Scientist: The target is the tail terminator from Methyloversatilis, possibly just one domain of it. Where does our 63-residue minibinder sit?

Target: MSRARIRKLFESRLKNWADSETPAVPIAWENTNFDPPKGQPWMRCTLIPADTESEYVEGADRRYVGVLALNLFVPRGQGAGPAEAIVAELEALFPANLTLTDSGFTVRTTTPLSAGRADPEPDVFGVPMSLRYYAQT

Starting binder: NKLVKLNIKLISEDKDGKYKKYRFTLYYLDKGKLKKYRFEQDGFVSERFARRFLETVIKHLLQ

Predicted complex (target, then binder):
Amino acid sequence: MSRARIRKLFESRLKNWADSETPAVPIAWENTNFDPPKGQPWMRCTLIPADTESEYVEGADRRYVGVLALNLFVPRGQGAGPAEAIVAELEALFPANLTLTDSGFTVRTTTPLSAGRADPEPDVFGVPMSLRYYAQT
Amino acid sequence: NKLVKLNIKLISEDKDGKYKKYRFTLYYLDKGKLKKYRFEQDGFVSERFARRFLETVIKHLLQ
Repeated sequence: MSRARIRKLFESRLKNWADSETPAVPIAWENTNFDPPKGQPWMRCTLIPADTESEYVEGADRRYVGVLALNLFVPRGQGAGPAEAIVAELEALFPANLTLTDSGFTVRTTTPLSAGRADPEPDVFGVPMSLRYYAQT
Repeated sequence: NKLVKLNIKLISEDKDGKYKKYRFTLYYLDKGKLKKYRFEQDGFVSERFARRFLETVIKHLLQ
């Protein structure tokens, strides 16, 4: 299924980045059990498919448009620097026009990853981030 | 596309009440016609964070 291939491509790229961090950044993947860690950054990763009728042809090509959403949560009380550093790395990881390919299947980012307003919660600062993607079979 | 109205509705909570699932409904104008887009997402610590999340994704969903 093309949605599963889109998910695999984005999640693999994000996981490789997260595992290479020091310390590694835990990720809550969609529809999995996850215990958020205390005292360290962690993220939630989701895919939001969008409806599209552009360039749809019966029995020929399918177009898949949607949003990759990353919610970053960092511990309170450490200033803005740690969250800003992670956000900057993620913005570099997912620029506009990024092309991800698996066996001839291609997904492309049509916007850069961008961050919204940080949200101070009781225990964490949350930073929502998102990008738009496009894939065609 | 121009956003006309949005609605955020709590659907459920996990067993601990820490993480919430919301339904998002967007009403927007597409070439003068009123249209609706609806989706659900879980993993939100609060409605306030869900709104900030929605602010980041609206621009991508409404082209």

Colleague: It lies across a face of strands, including the target's Trp42, Ile48, Val67, Phe73 and Pro128, and reaches a loop carrying Asp119 and Glu121. All the structures and outcomes here come from calculation, with no experiment behind them.

Scientist: What does V45P do? The binder's Val45, in the loop before its helix, rests on the target's Phe73 and Glu121.

Colleague: This mutant is a far better predicted binder and becomes the reference, the design that later replacements build on and are compared with. Proline keeps the same partners, so contacts don't explain the gain. Its ring may stiffen the loop in a shape that suits the site.

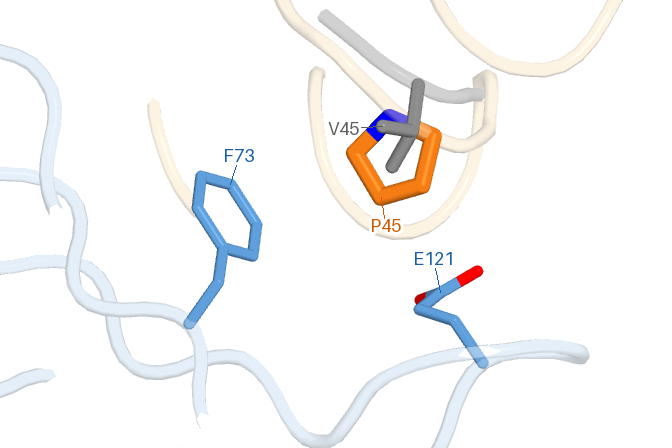
V45P beside the target's Phe73 and Glu121, with the old side chain gray, the new one orange and target residues blue. The close-ups each come from a single predicted structure, whose polar contacts are dashed; a bond that most other predictions lack is treated as absent in the text.

Scientist: And L61A? Leu61, near the end of the helix, lies against the target's Ile48, Ala50 and Val67.

Colleague: The calculation strongly disfavors it, so leucine stays. Alanine only grazes the target's Val67 and Arg132, and is probably too short to cover this hydrophobic patch.

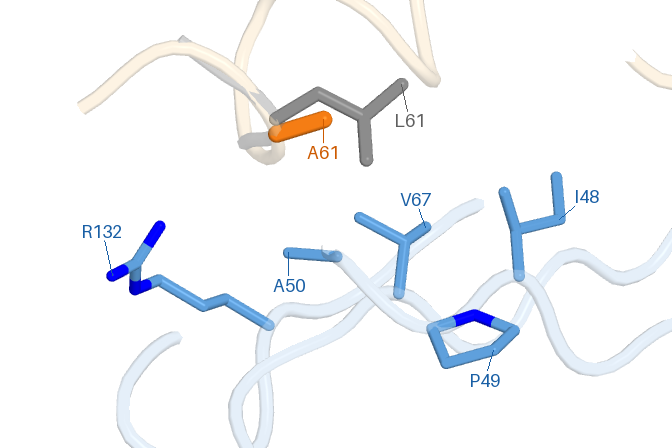
L61A with the target's Ile48, Ala50, Val67 and Arg132.

Scientist: What about G43Y+H60V? The loop residue Gly43 hardly reaches the target's Arg44 and Phe73. His60, on the helix, contacts its Val67, Thr111, Ser130, Leu131 and Arg132, hydrogen-bonding to Ser130 and Arg132.

Colleague: The pair is favored by the calculation and carried forward. Tyr43 spreads over the target's Ala28, Phe34, Pro36, Trp42 and Arg44 and hydrogen-bonds to the Phe34 backbone. Val60 keeps histidine's packing without its hydrogen bonds. The newly buried surface plausibly helps, but neither replacement can be credited separately.

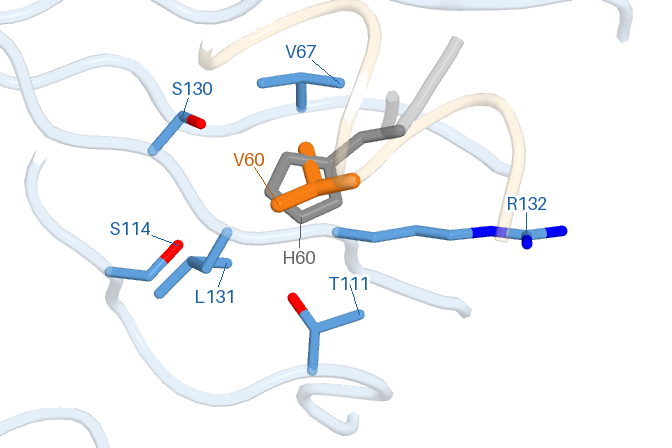
H60V among the target's Val67, Thr111, Ser130, Leu131 and Arg132.

Scientist: How does K18N+V57Q fare? Lys18, in a loop, forms a salt bridge with the target's Asp123, and Val57, on the helix, touches its Ile48 and Val67.

Colleague: That makes a poorer predicted binder, and the reference stands. Asn18 barely reaches Asp123, while Gln57 leaves Ile48 and hydrogen-bonds to the target's Ser130. The cost could come from the lost charge pair, from an amide on a hydrophobic patch, or both.

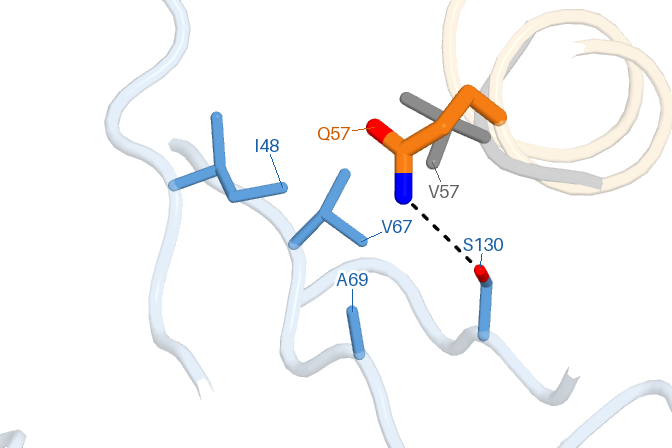
V57Q near the target's Ile48, Val67 and Ser130.

Scientist: Suppose we make Y43F. Tyr43 covers the target patch around Phe34, Pro36 and Trp42 and bonds to the Phe34 backbone.

Colleague: The prediction is essentially unchanged, and tyrosine stays. Phenylalanine covers the same residues without the hydrogen bond, suggesting that the hydroxyl is dispensable.

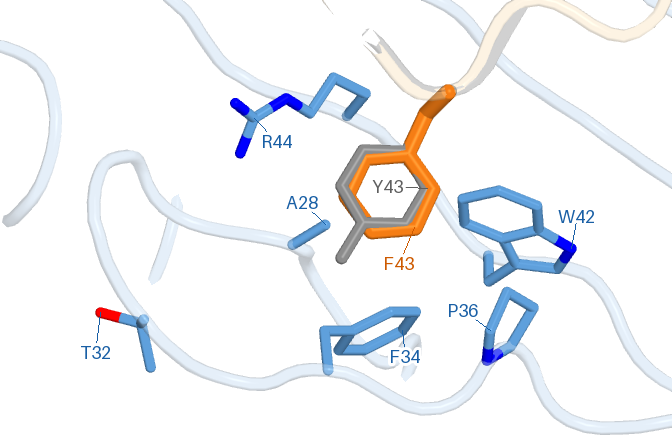
Y43F against the target's Phe34, Pro36, Trp42 and Arg44.

Scientist: Then Q41S+L61D? Gln41, on a binder strand, hydrogen-bonds to the target's Thr46 and Asn71, and Leu61 now rests on its Val67.

Colleague: It is a much poorer predicted binder and is dropped. Ser41 keeps only the Thr46 bond, and Asp61 leaves Val67, just brushing Arg132. A carboxylate suits a nonpolar surface badly, and L61A suggests that losing leucine could be enough, though serine may contribute.

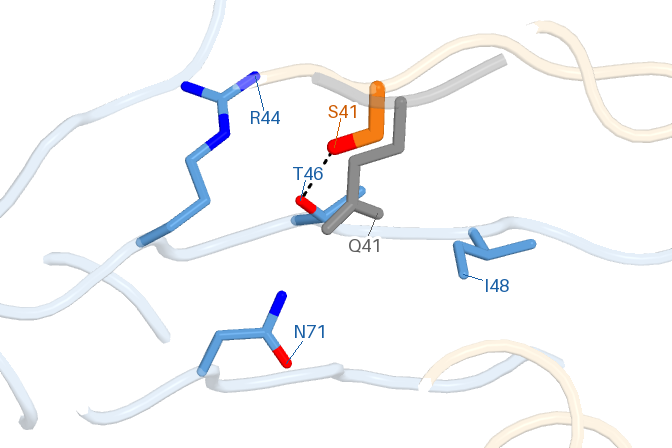
Q41S beside the target's Thr46 and Asn71.

Scientist: What happens with Y43L+R48H? Tyr43 sits on the Phe34 patch. Arg48, early in the helix, forms a salt bridge with the target's Asp119 and bonds to its Pro120 backbone.

Colleague: The calculation rates it about level, so the reference is kept. Leu43 holds on to the target's Pro36 and Trp42, and His48 hydrogen-bonds to Asp119. Apparently a smaller hydrophobic footprint can suffice, unless the replacements offset each other.

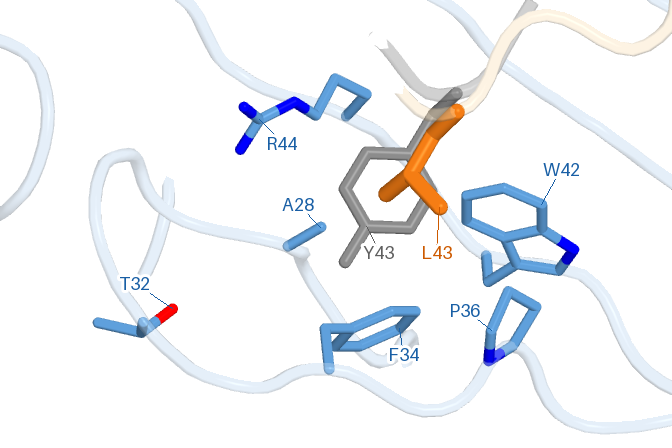
Y43L with the target's Phe34, Pro36 and Trp42.

Scientist: And Y19W+Y37L? Tyr19, in a loop, contacts the target's Pro36 and Trp42. Tyr37, on a strand, touches its Ile48 and bonds to the Pro49 backbone.

Colleague: This one is a better predicted binder and takes over as the reference. Trp19 extends to the target's Phe73 and Val124, while Leu37 gives up the hydrogen bond and lies on Ile48 and Ala50. Both add nonpolar contact, the likely benefit, though their shares are unknown.

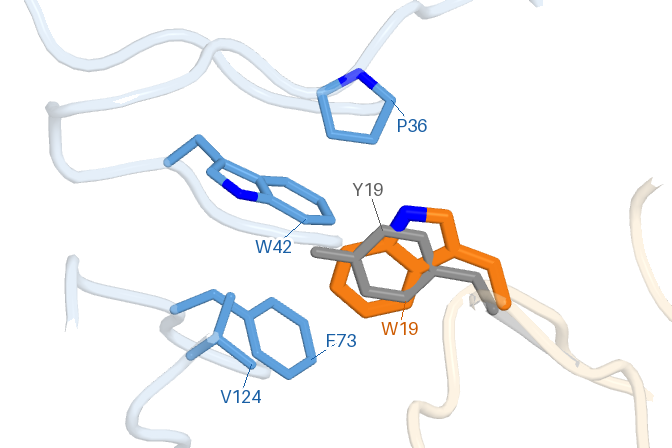
Y19W among the target's Pro36, Trp42, Phe73 and Val124.

Scientist: What of W19Y+Y43G, which restores the starting residues there? Trp19 and Tyr43 both lean on the target's Pro36 and Trp42.

Colleague: It is disfavored by the calculation, so both rings remain. Tyr19 falls short of the target's Phe73 and Val124, and Gly43 leaves the Phe34 patch uncovered. Broad coverage of this region seems valuable, although the pair doesn't show which position matters more.

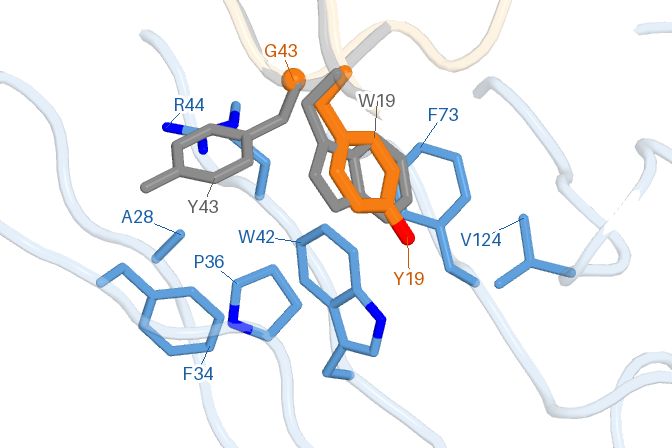
W19Y+Y43G with the target's Phe34, Pro36, Trp42, Phe73 and Val124.

Scientist: How about R48L alone? Arg48 now forms salt bridges with the target's Asp119 and Glu121, besides bonding to the Pro120 backbone.

Colleague: The mutant is neither a better nor a poorer predicted binder, and arginine is retained. Leucine merely rests against Asp119. Those salt bridges may add little because water competes for the same charges.

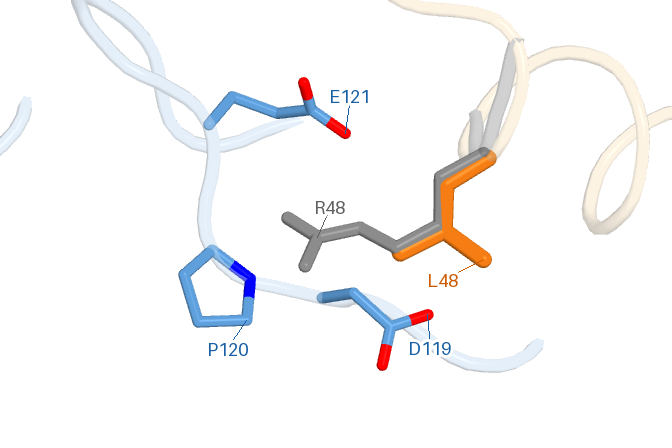
R48L beside the target's Asp119, Pro120 and Glu121.

Scientist: And K35R+R52I? Lys35, on a strand, pairs with the target's Asp51 and Glu53. Arg52, on the helix, pairs with its Asp119 but sits near the like-charged Arg117.

Colleague: The calculation has no real preference, and the reference stays. Arg35 trades the salt bridges for a hydrogen bond to the target's Ser54, and Ile52 lies against Arg117, Asp119 and Pro128. Added packing and less repulsion may balance the lost attractions.

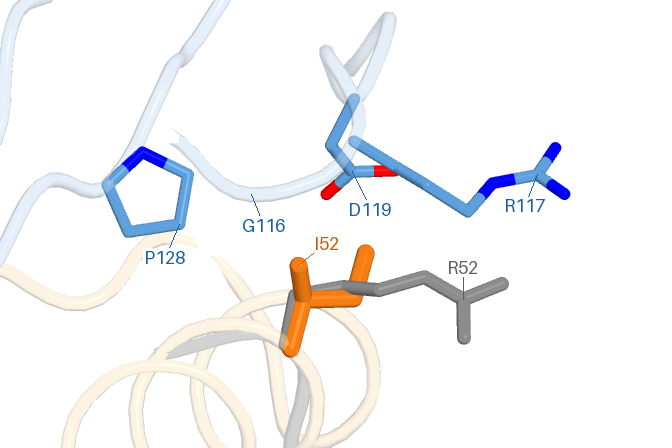
R52I near the target's Arg117, Asp119 and Pro128.

Scientist: What does K18D+V60I give? Lys18 pairs with the target's Asp123, and Val60 nestles among its Val67, Thr111, Ser130, Leu131 and Arg132.

Colleague: A poorer predicted binder, which is set aside. Asp18 puts a negative charge next to Asp123, and Ile60 loses touch with Val67. Repulsion is a plausible cause, but so is an awkward fit of the larger isoleucine.

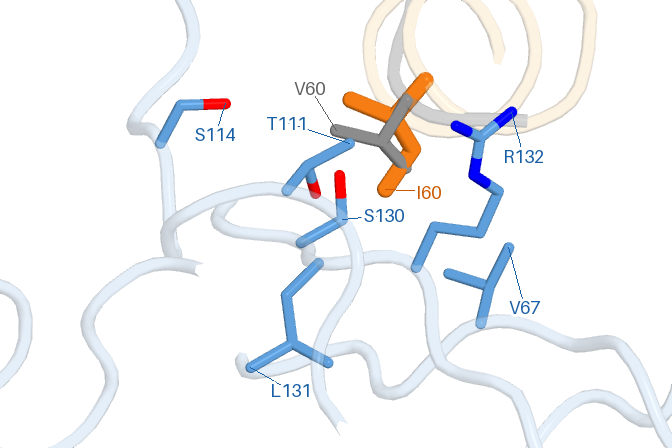
V60I, from K18D+V60I, with the target's Val67, Thr111, Ser130 and Arg132.

Scientist: And L37I+V60I? Leu37 covers the target's Ile48 and Ala50, while Val60 has those same neighbors.

Colleague: The calculation disfavors it, leaving the reference in place. Ile37 loses Ile48, and Ile60 this time loses Thr111. Both mutants containing V60I fall behind, hinting at limited room there, but it never appears alone, and the changed branching at 37 could also matter.

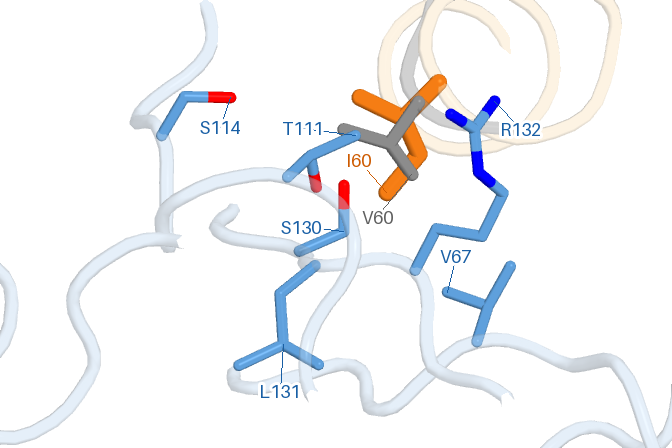
V60I, from L37I+V60I, with the target's Val67, Thr111, Ser130 and Arg132.

Scientist: Where does Y43V+S46N come out? Tyr43 spans the Phe34 patch, and Ser46, just before the helix, hydrogen-bonds to the target's Glu121.

Colleague: It is a poorer predicted binder and isn't kept. Val43 reaches only the target's Trp42, and Asn46 makes no lasting contact. Valine may be too short where leucine and phenylalanine serve, or the missing Glu121 bond may be responsible.

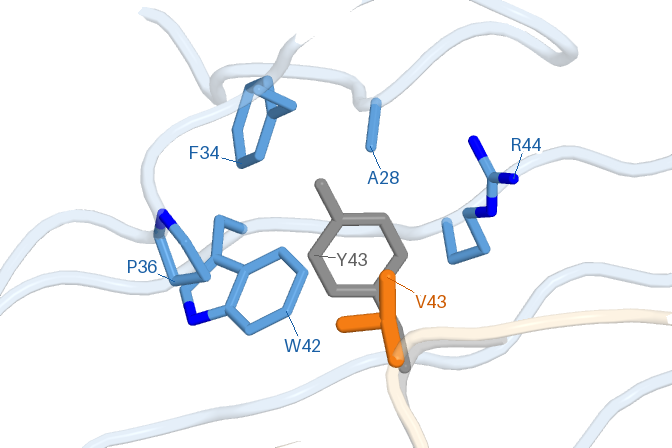
Y43V with the target's Phe34, Pro36 and Trp42.

Scientist: What about R52Q+T56N? Arg52 lies between the target's Arg117 and Asp119. Thr56, a helical turn later, touches its Pro128 and bonds to Ser130.

Colleague: Predicted binding is much the same, so the reference holds. Gln52 hydrogen-bonds to Asp119. Asn56 leaves Pro128 for the target's Gly116 and bonds to Ser130 and the Ser114 backbone. The extra hydrogen bonding may only replace bonds to water.

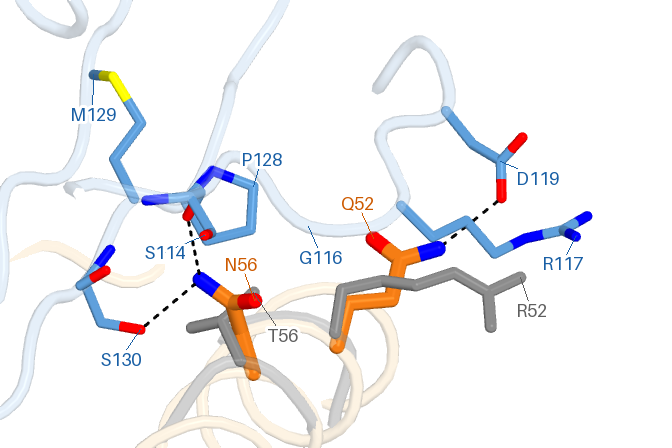
R52Q+T56N near the target's Ser114, Arg117, Asp119, Pro128 and Ser130.

Scientist: And Q63H? Gln63, the binder's terminal residue, touches the target's Thr111.

Colleague: The calculation is about indifferent, and glutamine stays. Histidine only skims the target's Arg132, so this end probably contributes little.

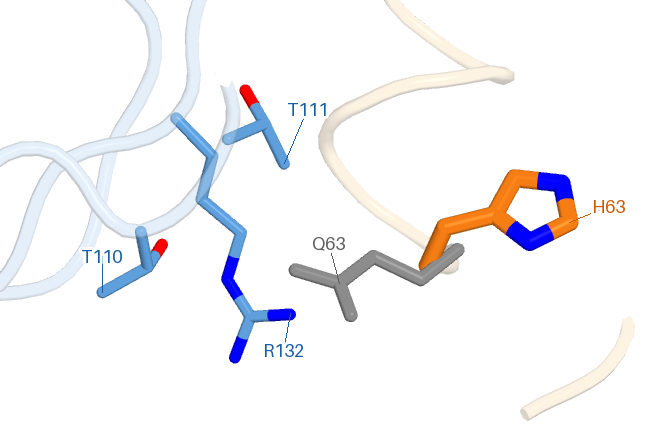
Q63H near the target's Thr111 and Arg132.

Scientist: Which design comes out best overall?

Colleague: The one carrying Y19W+Y37L+G43Y+V45P+H60V. It is a far better predicted binder than the start, and its interface is modelled with confidence.

Final binder: NKLVKLNIKLISEDKDGKWKKYRFTLYYLDKGKLKKLRFEQDYFPSERFARRFLETVIKVLLQ

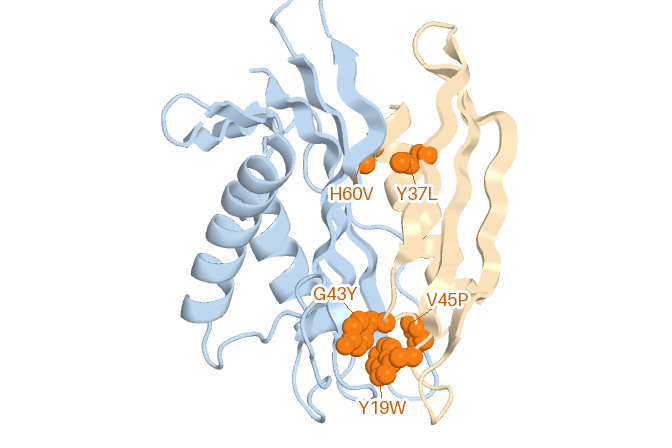
The whole final complex, with the target pale blue, the binder pale orange and side chains that differ from the start as orange spheres.

Scientist: So what does this target want from a binder?

Colleague: The predictions favor hydrophobic coverage, most clearly with proline at binder position 45 and leucine at 61. They also favor tryptophan at 19 with an aromatic residue, or perhaps leucine, at 43, over the target's Pro36 and Trp42. Leu37, Val57 and Val60 suit the stretch around its Ile48 and Val67, though that evidence comes from paired replacements. The binder's Phe39, Phe49 and Phe53 also line the interface but are never varied.

More tentatively, the predictions favor keeping the binder's Lys18 opposite the target's Asp123 and Ser46 opposite its Glu121, while binder positions 35, 48, 52, 56 and 63 tolerate the replacements tried. They argue against a small or charged residue at 61 and, less firmly, against glycine or valine at 43, glutamine at 57, isoleucine at 60 and a negative charge at 18.